Designing a minibinder for excinuclease ABC subunit C

The target is bacterial excinuclease ABC subunit C: MITQMQEKQIRSGSIAGWWVYLLRLKDNSLYCGITNDPERRLKQHNQGTASRYTRTRLPAQMVFKAPCPDRPAALKLEKQIKGLKKIQKEIMVKSGRLPTFLSEAK

The starting binder is: MSRAERLAAEALKKAVEAAEEVKKEKLSAEEKIKKLRRILWKLEDEIMDALADEYTESELDYILLPAYDVVFDILEKFKEEAEEEEAAANQ

The two are predicted to dock like this:
């Protein structure tokens, strides 16, 4: 019963929008990308059919994700995250939250 | 943009053709899957190398996201068919 409600909520959020995510790669680096389906995208990466960069650094683990309202918003946030220092990205992973200045940006 | 989209579409057509050709070979399912994956990697490398002067890797991931979805479906369907064909042969 509760599991079905949780699955519906996850599916609804996944269907409604886009996500920015971070992968932890085998070499301990972080890879930032966007997707409309994080579970599917992680499978793509781990099958080696998603990105030339990640396919040589598998396995990958998704260690952060944040919802975005649409694809342009996800792309903008992705560029901002890629511009962060590694320590800032590591803080995001540990906290599970975007930096305050990114989460309030339009 | 049209160049990246055109190259992606051409590569996807080649991926479908490669899947049909590898399917016909006298190989185990595991060998077929490995061979198709290598072909798909080569197609991706060709696109990335052709567009490297125009786009960053991040930009290409964005542009190619729909193509990666199609490649995923091609490979998943191919795996299912190869494994089913091998399993049927063992019955």

All structures and binding changes here are computed predictions, and none has been confirmed by measurement.

What is the predicted effect of Asp61Leu + Tyr68Met on binding? Decline, and a large one. On the binder's third helix, Asp61 hydrogen-bonds to the target's Tyr31, while Tyr68 rests on target Thr49 and Ala50 and bonds to the latter's backbone. Neither new side chain can hydrogen-bond that way, and the variant cannot be placed reliably.

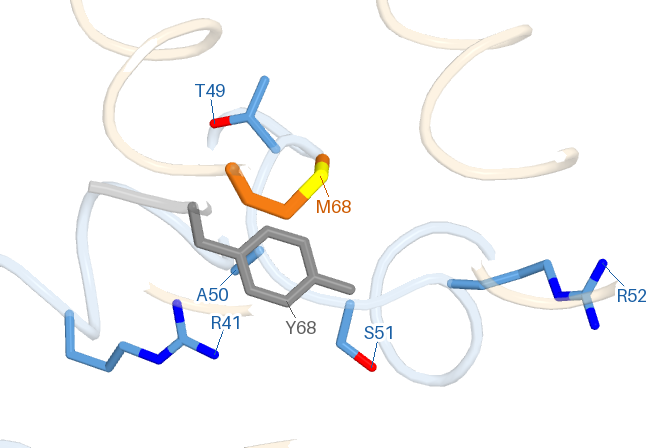
Tyr68Met overlaid on the earlier pose near Thr49 and Ala50, with the old side chain gray, the new one orange and target residues blue. These views use one predicted model apiece and draw its polar contacts as dashes; a bond that most other predictions lack is treated as absent in the text.

Where does Glu44Asp stand against the best design so far, still the starting one? Behind it, the prediction says. Glu44, on the second helix, lies against the target's Arg52, bonds to its backbone and forms a salt bridge with target Arg55. Aspartate holds the same charge on a shorter arm, perhaps awkwardly, but the pose is too uncertain to tell.

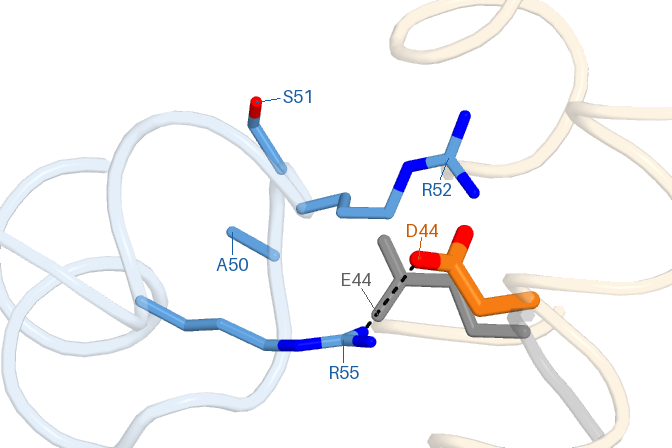
Glu44Asp beside target Arg52 and Arg55.

Would the binder bind better or worse after Asp45Glu + Tyr62Phe? Worse, as modelled. Asp45 pairs with the target's Arg52 and Arg55, and Tyr62 nestles against target Ile34, Arg71 and Leu75. Lengthening the acid and removing the hydroxyl look like mild changes, yet no dependable pose emerges, and either could be responsible.

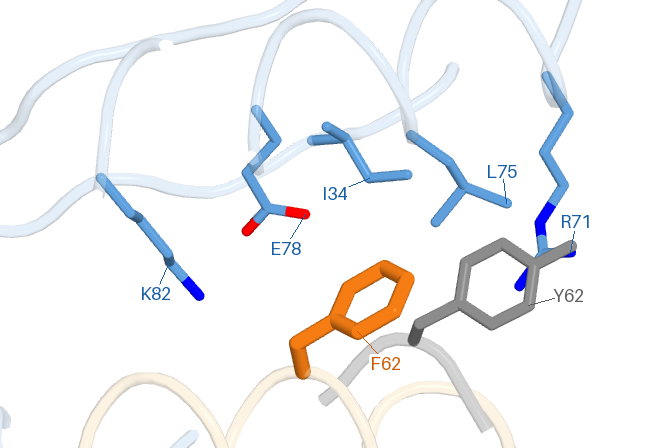
Tyr62Phe among target Ile34, Arg71 and Leu75.

Does predicted binding drop with Glu44Ser? No, it climbs. Serine gives up the salt bridge and only grazes the target's Arg55. Elsewhere, binder Leu40 settles on target Thr49 and binder Asp61 on target Ser51, while binder Ser58 and Leu65 lose some packing. A small, neutral residue may let the helices sit more comfortably. This becomes the best design so far.

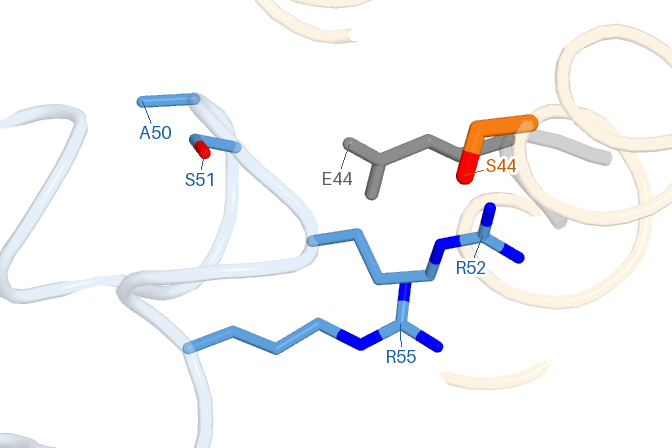
Glu44Ser beside target Arg52 and Arg55.

Which word describes predicted binding after Arg37Lys + Asp45Trp? Decline, by a wide margin. On the second helix, Arg37 hydrogen-bonds to the backbone of the target's Gln47. Lysine is shorter, and tryptophan puts an uncharged ring where Asp45 pairs with target Arg52 and Arg55. Either could hurt, and the model finds no convincing arrangement.

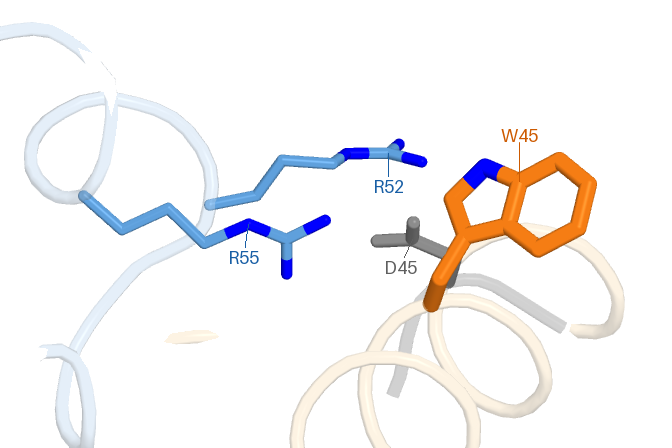
Asp45Trp overlaid on the earlier pose, facing target Arg52 and Arg55.

How does Trp41Tyr compare with the best design so far? It is predicted to fall far behind. Trp41, also on the second helix, leans on the target's Arg55 and hydrogen-bonds to the backbone of target Gly48. Tyrosine's smaller ring and differently placed donor probably cannot do both jobs, though its pose is uncertain.

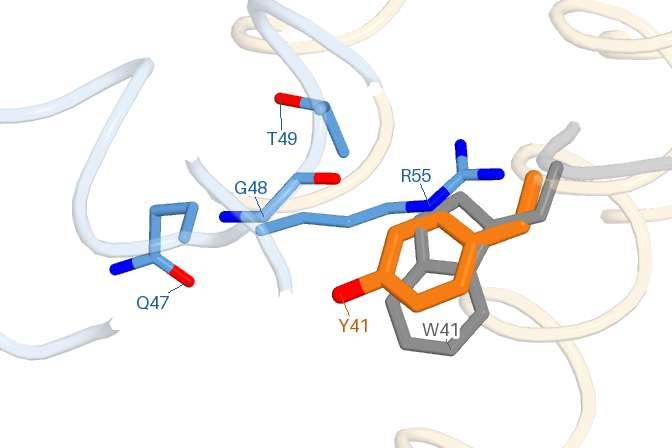
Trp41Tyr near target Gly48 and Arg55.

Is binding expected to be better or worse after Tyr68Gln? Worse. Glutamine keeps contact with the target's Ala50 and adds a hydrogen bond to target Arg41, but loses the packing on Thr49. Covering this target loop with a broad ring seems worth more than the new bond.

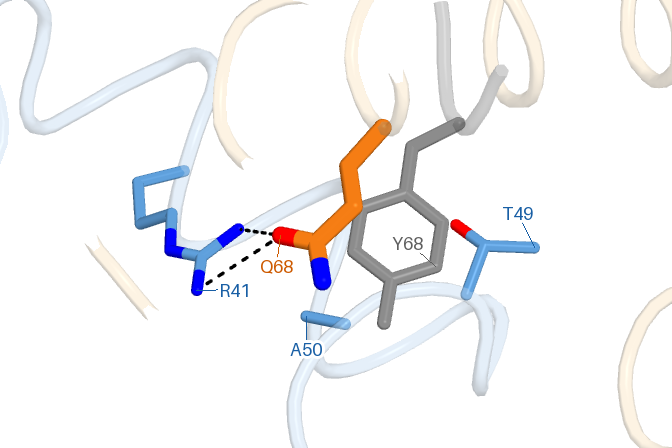
Tyr68Gln near target Arg41, Thr49 and Ala50, with the old binder laid onto the new pose.

Does Asp61Tyr + Asp73Tyr lower predicted binding? Yes, sharply. Asp61's hydrogen bonds to the target's Tyr31 and Ser51 give way to a ring resting on target Arg41. Farther along the third helix, Asp73's salt bridge with target Arg40 goes, and its replacement finds no lasting partner. The whole binder shifts, and losing either acid could contribute.

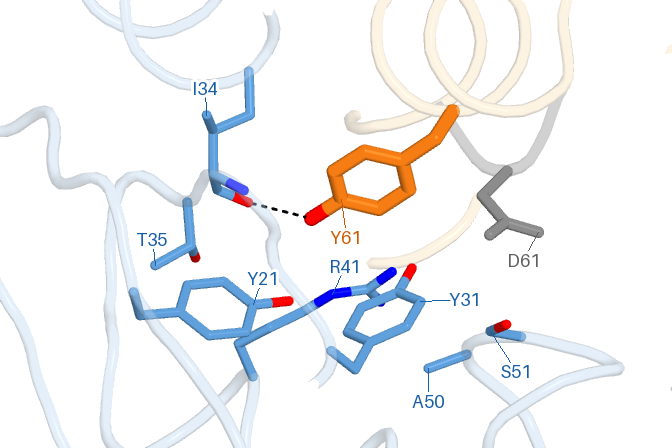
Asp61Tyr among target Tyr31, Arg41 and Ser51.

What does the model expect from Leu40Ala + Tyr62Lys? Decline. Alanine no longer reaches the target's Thr49. Lys62 turns tyrosine's hydrogen bond with target Glu78 into a salt bridge, but lets go of target Ile34 and brings a positive charge near target Lys82. Lost packing at either site, or that repulsion, may outweigh the new pairing.

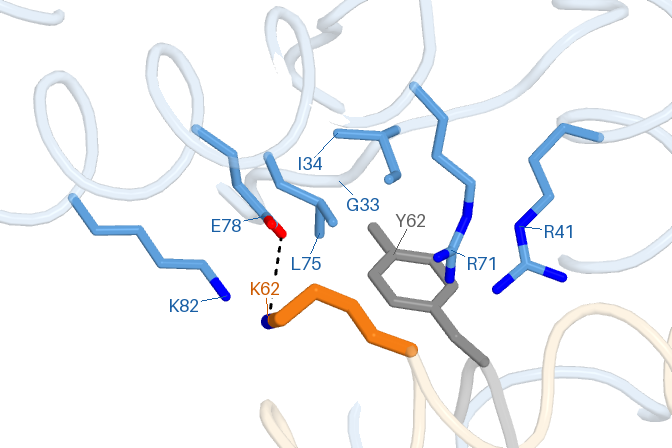
Tyr62Lys among target Ile34, Glu78 and Lys82.

Where does Lys26Gly + Leu65Asp stand relative to the best design so far? Ahead, in the prediction. Binder position 26 lies in a loop and makes no steady target contact either way. Leu65, on the third helix, only brushes the target's Arg41 and Gln44, whereas aspartate forms a salt bridge with Arg41. Binder Asp61 also gains a bond to target Arg52's backbone. The salt bridge is the likelier cause, although neither mutation is tried alone. Both carry forward.

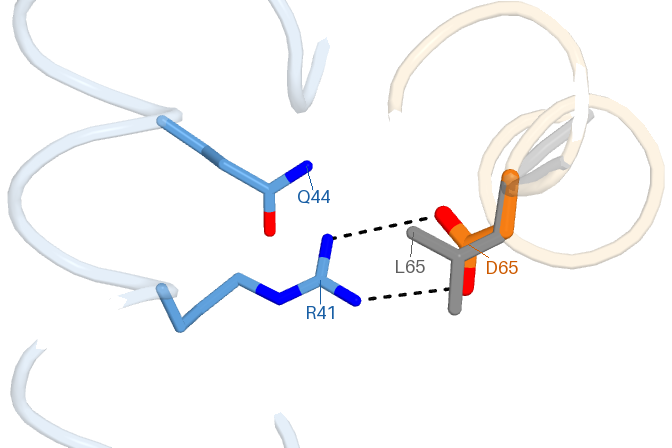
Leu65Asp beside target Arg41 and Gln44.

Would the binder hold the target more or less tightly after Phe72Leu? Much less tightly, as computed. Phe72, on the third helix, spreads across the target's Arg40, Lys43, Gln44, Gln47 and Thr49. These residues are polar, but their carbon-rich stems can cradle a flat ring. Leucine probably covers too little of them, and no trustworthy pose is found.

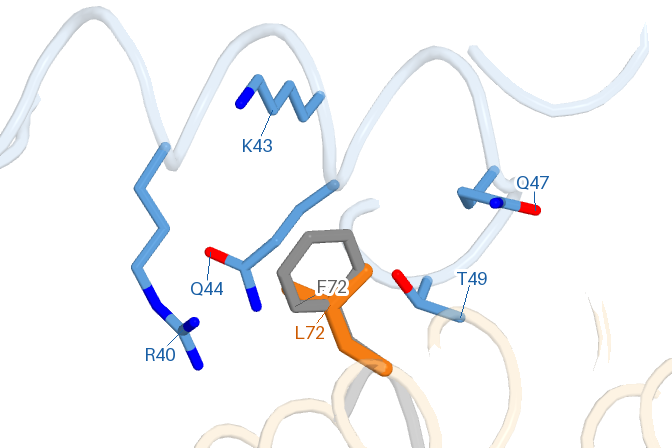
Phe72Leu overlaid on the earlier pose among target Arg40, Lys43, Gln44 and Gln47.

Does modelled binding fall with Val71Glu? Yes, it falls. Both side chains merely skim the target's Thr49 from the third helix, so the new charge gains no partner. Hydrogen bonds appear elsewhere, including to target Gln47, while binder Leu40 leaves Thr49 and binder Ser44 loses the hydrogen bond it has by now made to target Arg55. The local contacts do not explain the result.

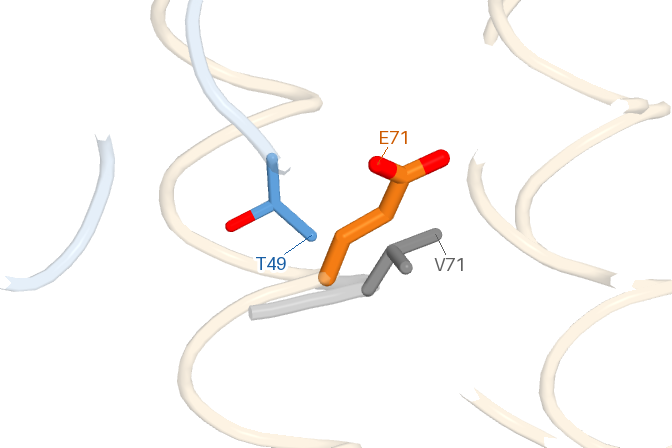
Val71Glu next to target Thr49.

What verdict sums up the prediction for Met48Phe? Improvement. Both residues lie against the target's Arg52 from the second helix, but an aromatic face may suit arginine's flat, charged tip better. The gain comes even though binder Asp49 and Glu57 lose their salt bridges to that arginine. The best design so far now includes Phe48.

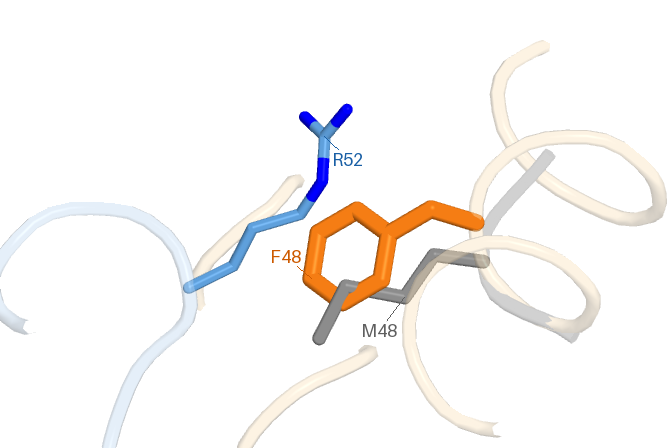
Met48Phe against target Arg52.

Where does Ser44Glu + Leu75Ile land relative to that design? Behind it in predicted binding. Glutamate regains its salt bridge with the target's Arg55 and its packing on Arg52, while Ile75, on the third helix, fits more closely against target Gln47. Extra contacts do not pay off here. That agrees with the earlier preference for serine, though isoleucine may share the blame.

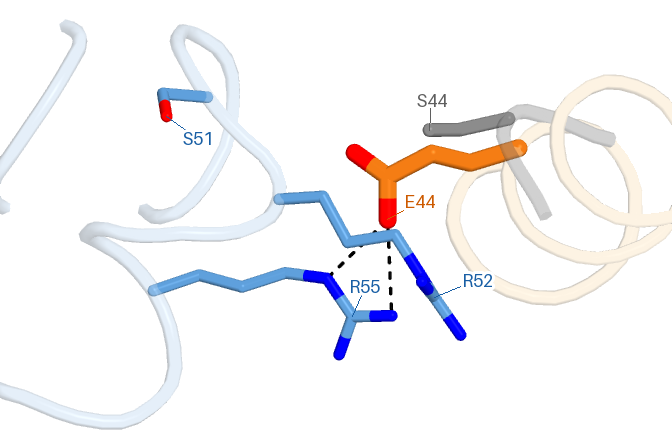
Ser44Glu beside target Arg52 and Arg55.

Should binding be better or worse after Arg37Glu? Far worse, the model says. Glutamate cannot donate arginine's hydrogen bond to the backbone of the target's Gln47, and hardly reaches that residue. Binder Ser44 also releases target Arg55, and binder Tyr62 leaves target Ile34. Even on this arginine-rich surface, an acid seems a poor substitute for a well-placed donor.

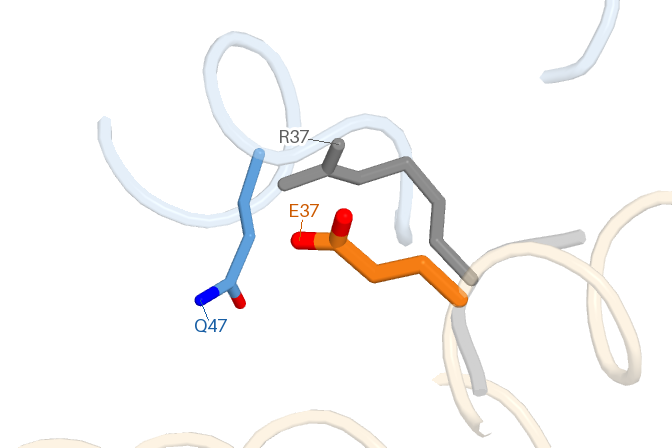
Arg37Glu near target Gln47.

Does Ser44Phe reduce predicted binding? Yes, steeply. Serine's hydrogen bond to the target's Arg55 disappears, and the ring finds no stable contact. Salt bridges to target Arg52 return, but binder Leu40, Asp61 and Tyr62 each lose an interaction. With aspartate and glutamate also trailing serine, this position appears to prefer something small and uncharged.

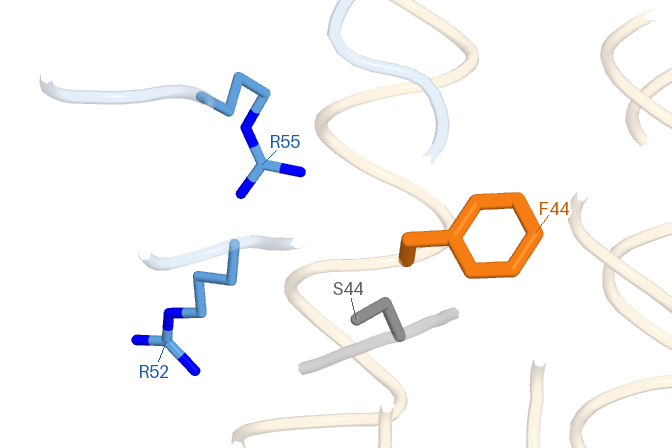
Ser44Phe near target Arg52 and Arg55.

After these steps, the best design carries Lys26Gly + Glu44Ser + Met48Phe + Leu65Asp. It is predicted to bind far better than the start, with a confidently modelled interface.

Its sequence is: MSRAERLAAEALKKAVEAAEEVKKEGLSAEEKIKKLRRILWKLSDEIFDALADEYTESELDYILDPAYDVVFDILEKFKEEAEEEEAAANQ

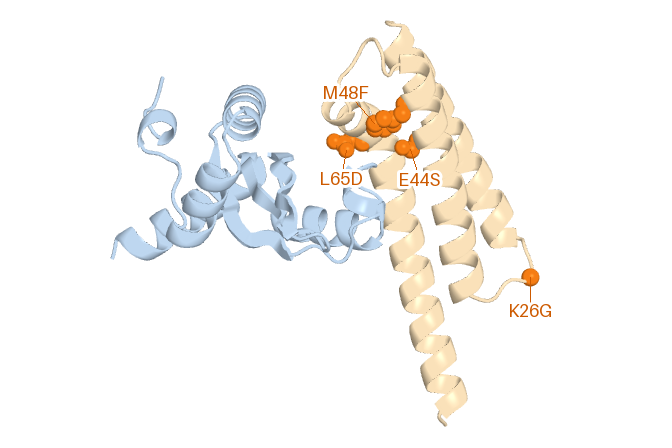
The final complex, with the target pale blue, the binder pale orange and side chains that differ from the start as orange spheres.

The predictions favor a binder that meets this target's arginines with well-placed acids and rings. On the second helix, that means Trp41 against target Arg55, Phe48 against target Arg52 and Asp45 pairing with both. Beside them, a small Ser44 works best, while Arg37 and Leu40 hold target Gln47 and Thr49.

On the third helix, the favored design sets Asp65 opposite target Arg41, Asp69 and Asp73 opposite target Arg40, and Asp61 at target Ser51. Aromatic residues supply the packing: Tyr62 on target Ile34 and Leu75, Tyr68 on the target's Thr49 and Ala50, and Phe72 across the helix bearing target Arg40 and Gln44. The support for binder positions 40, 45, 61, 62, 65 and 73 comes from paired mutations and is less certain.

The predictions argue against shrinking the rings at binder positions 41, 68 and 72, placing bulk or negative charge at 44, and adding acids at 37 or 71. Extra salt bridges alone do not make a better predicted binder.